Side-chain replacements in a nanobody against the NitFhit HIT domain

The target is the HIT domain of Caenorhabditis elegans NitFhit, the nitrilase and fragile histidine triad fusion protein.

Target sequence: GGLKFARFNIPADHIFYSTPHSFVFVNLKPVTDGHVLVSPKRVVPRLTDLTDAETADLFIVAKKVQAMLEKHHNVTSTTICVQDGKDAGQTVPHVHIHILPRRAGDFGD

Starting nanobody, numbered sequentially along the chain: EVQLVESGGGLVQPGGSLRLSCAASGFGNIFAYYSWVRQAPGKGLEWVADIGYNPSKRYYVDSVKGRFTISRDNAKKSLYLQMNSLRAEDTAVYYCARRSAISYDPLDFDHRGQGTLVTVSS

All structures and binding effects described here come from calculation rather than experiment.

1. Y33Q, Y59D and Y104F, one replacement in each of the nanobody's three CDR loops, leave predicted binding about the same. Neither this candidate nor the starting design can be placed reliably on the target, so there are no contacts to compare. The starting design remains the template, the sequence on which the next candidate is built.

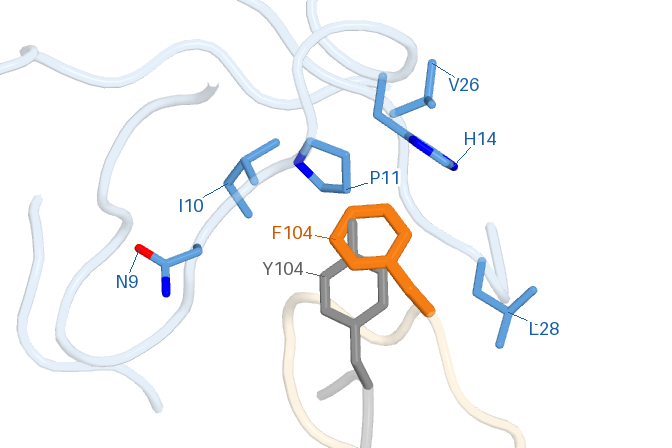
Y104F is shown with target I10, H14 and L28, with the old side chain gray, the new one orange and target residues blue. Throughout, dashed lines are the polar contacts of just the one model drawn; the description keeps to bonds found in a majority of the models.

2. N29T in CDR1 with D50E in CDR2 gives a poorer predicted binder. Both replacements are chemically mild, and without a dependable pose the result has no structural explanation.

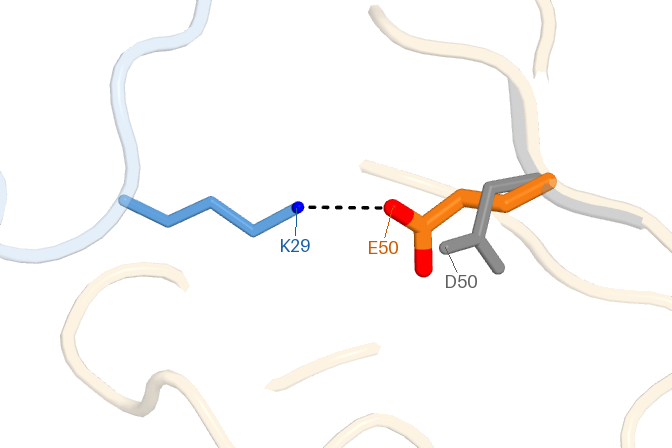
D50E is shown with target K29, the old binder laid onto the new pose.

3. Pairing F31W with D50E is disfavored by the calculation. Both side chains grow, but the pose is still uncertain and neither can be singled out. The template stays as it is.

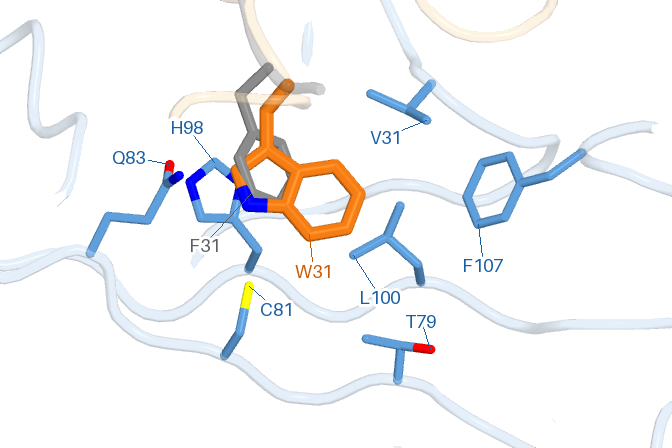
F31W is shown with target V31, C81, Q83, H98 and L100.

4. S100Y and Y104I, both in CDR3, are predicted to boost binding. A defined pose emerges, in which binder Y100 rests against target F8, T91 and V92, and binder I104 meets target L28. These largely nonpolar contacts may help seat the loop, although the two contributions cannot be separated. This candidate becomes the template.

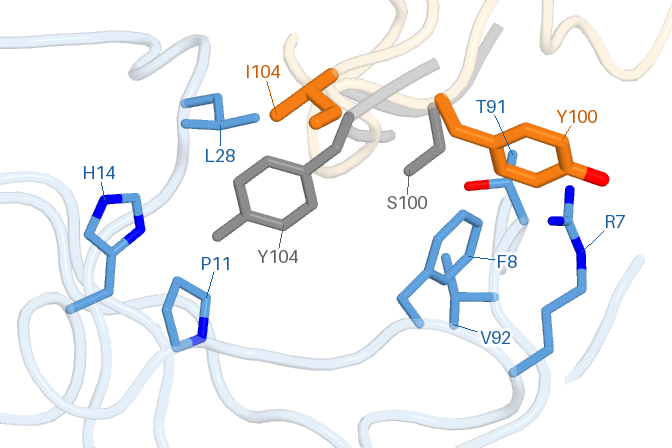
Y104I and S100Y are shown with target F8, L28, T91 and V92.

5. With A101V and I104R, predicted binding is slightly stronger. Binder V101 still touches target K29 but loses the backbone hydrogen bond that alanine makes to it. Binder R104 keeps the contact with target L28 and adds a hydrogen bond to H14, suggesting a site suited to a long side chain with a polar tip. Binder Y33 also gains a hydrogen bond to the backbone of target P30. Both replacements are carried forward.

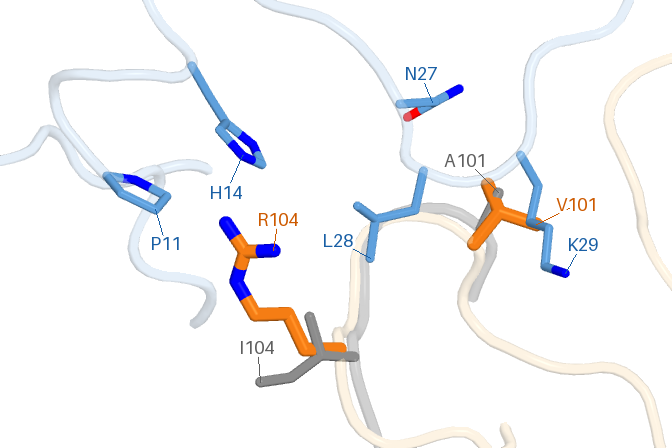
A101V and I104R are shown with target H14, L28 and K29.

6. F31D, S103Y and D110T together are predicted to destabilize the complex, and the pose becomes uncertain. In the template, binder F31 nestles among target V31, H35, C81, Q83, H98 and L100, whereas binder S103 meets only target F8 and binder D110 grazes target T91. Putting a charge into the largely hydrophobic site of the phenyl ring is a likely cause, though it is not isolated.

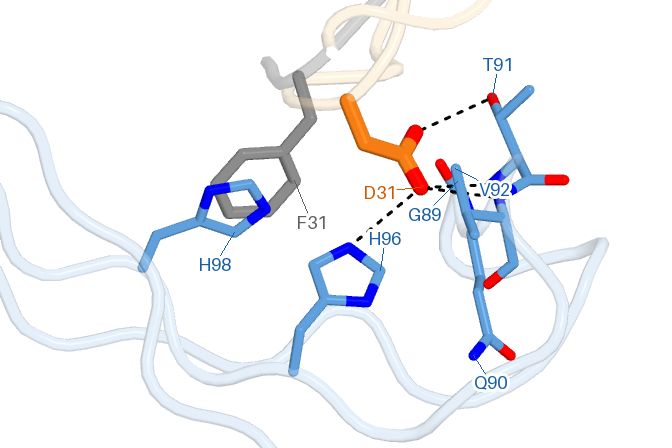
F31D is shown with target T91, V92, H96 and H98, the old binder laid onto the new pose.

7. Y33D alone makes a far poorer predicted binder, with no reliable placement. The template's tyrosine lies against target K29 and hydrogen-bonds to the P30 backbone. Aspartate might seem a natural partner for lysine, but it probably lacks the reach and surface to replace these contacts.

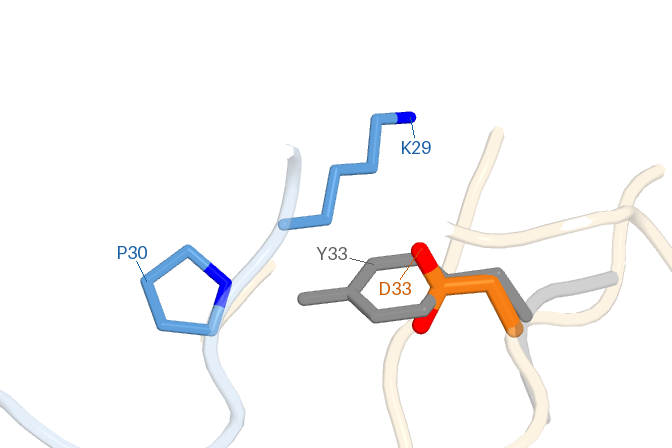
Y33D is shown with target K29 and P30.

8. Y100S and I102S make little difference to predicted binding. Binder S100 trades packing against target F8 and V92 for a hydrogen bond to T91. Binder S102 keeps target F5, gives up F8, I10, F25 and N27, and instead meets V92 and hydrogen-bonds to H96. New polar contacts, including a salt bridge from binder K57 to target D33, appear to offset the losses. The template is unchanged.

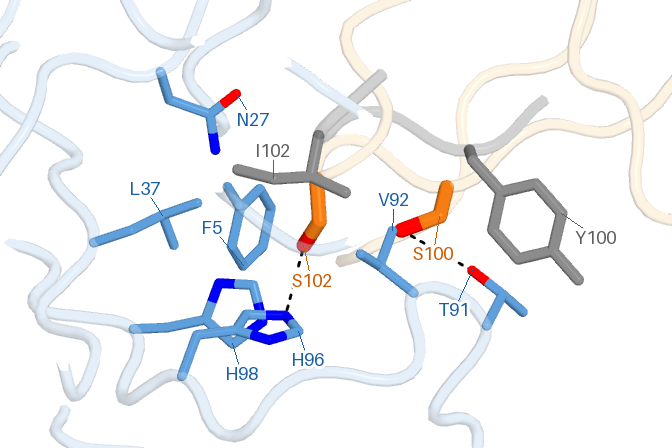
I102S and Y100S are shown with target F5, T91, V92 and H96, the old binder laid onto the new pose.

9. The combination of N29F, K57Y and Y100S is strongly disfavored by the calculation and yields no trustworthy pose. In the template, binder N29 hydrogen-bonds to target Q83 and the G89 backbone, which a phenyl ring cannot do. Candidate 8 loses those bonds at no net cost, however, so added bulk at binder position 29 or 57 may matter more.

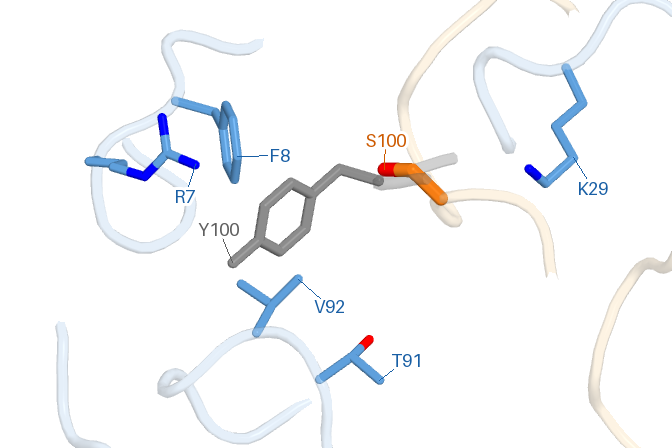
Y100S is shown with target F8, T91 and V92.

10. K57F, Y100S and I102S are predicted to stabilize the complex. The serines again hydrogen-bond to target T91 and H96. Only K57F distinguishes this candidate from candidate 8, so it accounts for the gain in this setting. Where lysine only skims the target loop, phenylalanine lies along its P30, V31, T32 and D33, probably burying more surface with its flat ring. Binder V101 also gains a backbone hydrogen bond to target N27. All three replacements enter the template.

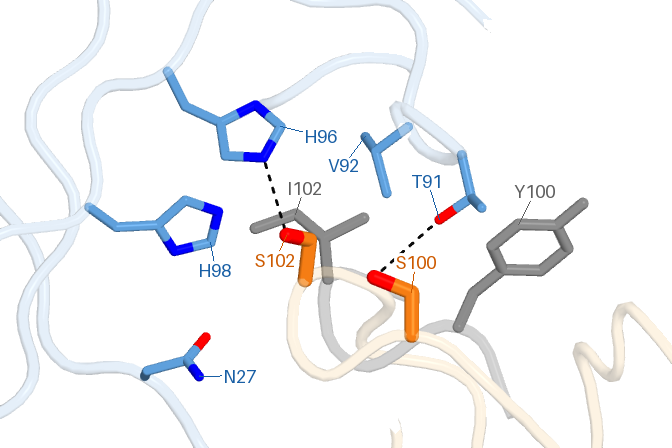
I102S and Y100S are shown with target T91, V92 and H96, the old binder laid onto the new pose.

11. With N54Y and S102Y, predicted binding is far weaker, and the nanobody has no well-defined position. In the template, binder N54 hydrogen-bonds to the backbone of target D106, while binder S102 fits against target V92 and H96. One or both sites may lack room for a ring.

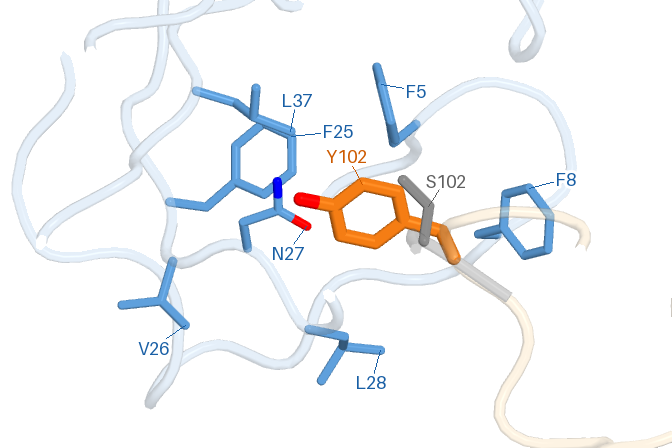
S102Y is shown with target F5, F8, F25 and N27, the old binder laid onto the new pose.

12. Y59D on its own gives a better predicted binder. Tyrosine at this CDR2 position simply leans on target K29, whereas aspartate forms a salt bridge with it. Binder D50 also gains packing against that lysine, and the positive charge of binder R99 no longer sits close to it. Better charge matching is the likely reason. The same replacement brings no net gain in candidate 1, where it has two companions and no settled pose. D59 joins the template.

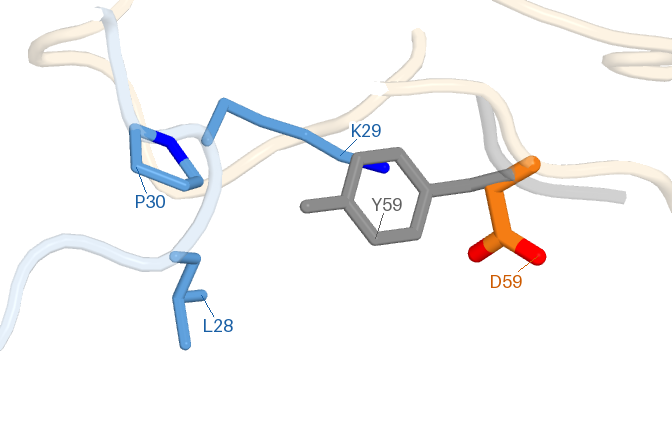
Y59D is shown with target L28, K29 and P30.

13. S100Y with S103W is predicted to diminish binding sharply, leaving the pose unresolved. In the template, binder S100 hydrogen-bonds to target T91, and binder S103 only brushes target F8 and V92. Earlier templates accommodate Y100, so suspicion falls on the tryptophan: a light contact need not mean spare room.

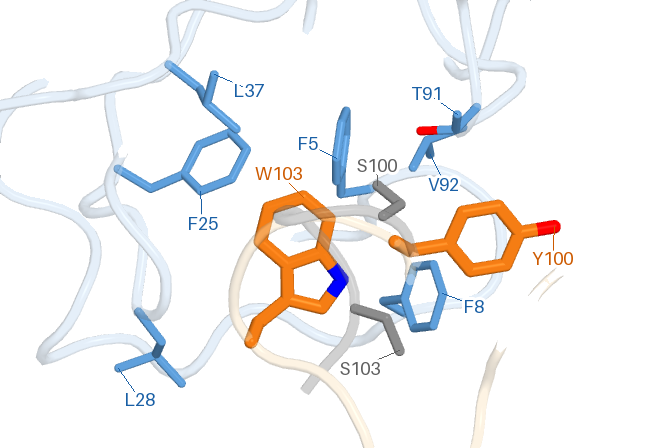
S103W and S100Y are shown with target F5, F8, T91 and V92, the old binder laid onto the new pose.

14. I30L, F31S and V101T produce a far poorer predicted binder. Binder S31 retains target V31 but loses C81, Q83, H98 and L100. The other shifts are smaller: binder L30 keeps target F107 while losing V31, and binder T101 preserves valine's contacts. Removing the phenyl ring probably costs most, though the salt bridge from binder D108 to target R7 also disappears.

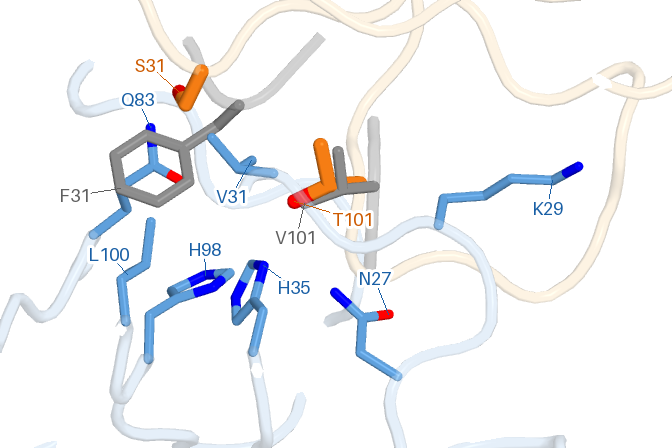
V101T and F31S are shown with target N27, V31, Q83, H98 and L100.

15. R99T and R104Y lead to weaker predicted binding. Binder Y104 keeps arginine's hydrogen bonds to target H14 and the V26 backbone, and touches more of the surrounding surface. However, the shorter binder T99 scarcely reaches target K29, and binder I30 and F31 both lose target V31. These losses may outweigh the local gain.

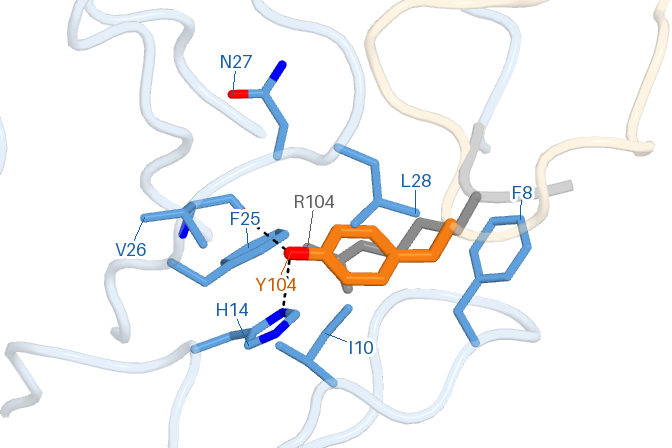
R104Y is shown with target F8, I10, H14, V26 and L28.

16. F57R with R104Y is disfavored by the calculation. Binder Y104 again keeps both hydrogen bonds, and binder R57 forms a salt bridge with target D33 and hydrogen bonds to the backbone of P30 and V31. Yet binder Y33 loses its hold on target P30, so the new polar contacts may come at the expense of more useful ones.

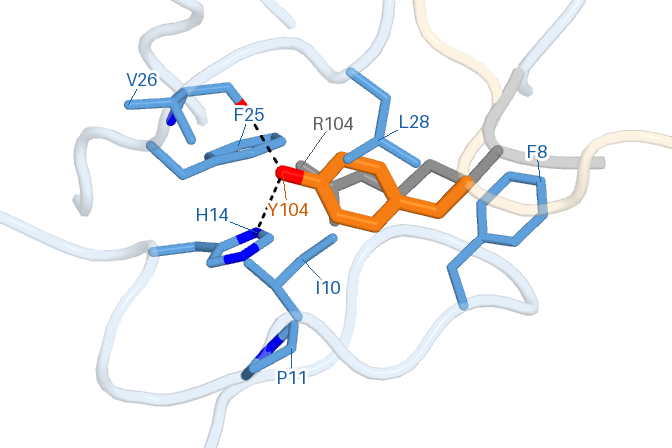
R104Y is shown with target F8, P11, H14, F25 and V26.

17. Y33E and R104M are predicted to destabilize the complex greatly. Binder E33 still touches target K29 but loses both the packing and the hydrogen bond to P30. Binder M104 spreads over nonpolar target residues, including F5, F8 and F25, without bonding to H14 or V26. Either could be costly, and candidate 7 already argues against an acid in place of Y33.

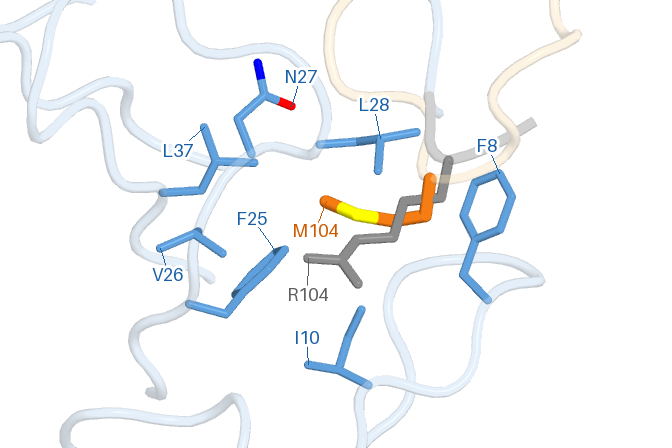
R104M is shown with target F8, I10, F25 and L28.

18. R104I alone is predicted to diminish binding. Isoleucine contacts target F5, F8 and I10, but loses L28 and the hydrogen bonds to H14 and V26. Nearby, binder D105 loses its salt bridge to target R7. Arginine's combination of reach and polarity seems to suit this site better than nonpolar packing alone, in keeping with candidate 5. The template keeps R104.

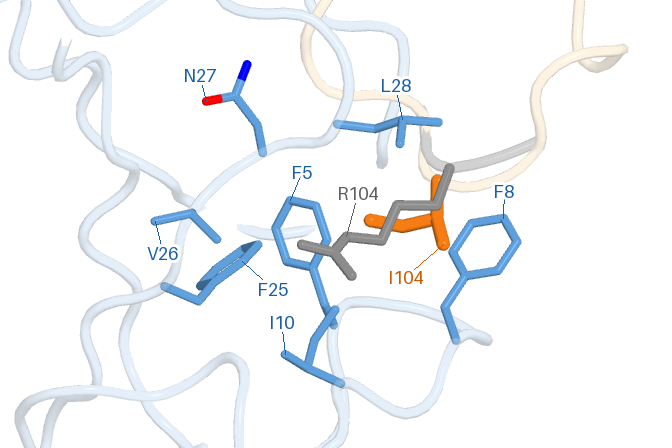
R104I is shown with target F5, F8, I10, V26 and L28.

The best design overall is candidate 12, which differs from the start by K57F, Y59D, A101V, I102S and Y104R. It is a far better predicted binder than the starting nanobody, and its interface is modelled with moderate confidence.

Final sequence: EVQLVESGGGLVQPGGSLRLSCAASGFGNIFAYYSWVRQAPGKGLEWVADIGYNPSFRDYVDSVKGRFTISRDNAKKSLYLQMNSLRAEDTAVYYCARRSVSSRDPLDFDHRGQGTLVTVSS

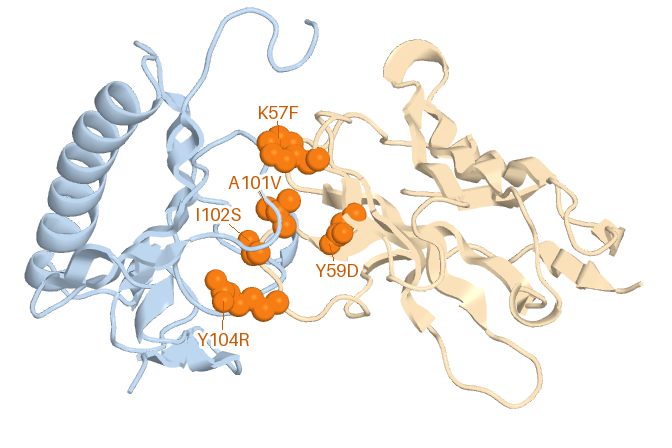
The whole final complex is shown with the target pale blue, the binder pale orange and the side chains that differ from the start as orange spheres.

Against this target, the predictions favor aromatic anchors in CDR1 and CDR2. Binder F31 fills the site formed by target V31, C81, Q83, H98 and L100, binder Y33 holds target K29 and P30, and binder F57 covers the target loop from P30 to D33. Around these anchors, acidic side chains match the target's positive charges: binder D50 and D59 pair with target K29, and binder D105 and D108 with target R7.

In CDR3, the favored design has small polar residues at 100 and 102 for hydrogen bonds to target T91 and H96, although larger ones do about as well in an earlier template. Binder position 104 does best with arginine, which both packs against target F8, I10 and L28 and bonds to H14 and the V26 backbone.

The calculations argue against an acid at binder position 33 and a purely nonpolar side chain at 104. Less firmly, because these replacements come with others, they also disfavor small polar residues at 31 and bulky rings at 29, 54, 102 or 103. Extra contacts at one position are not expected to help if the existing anchors loosen.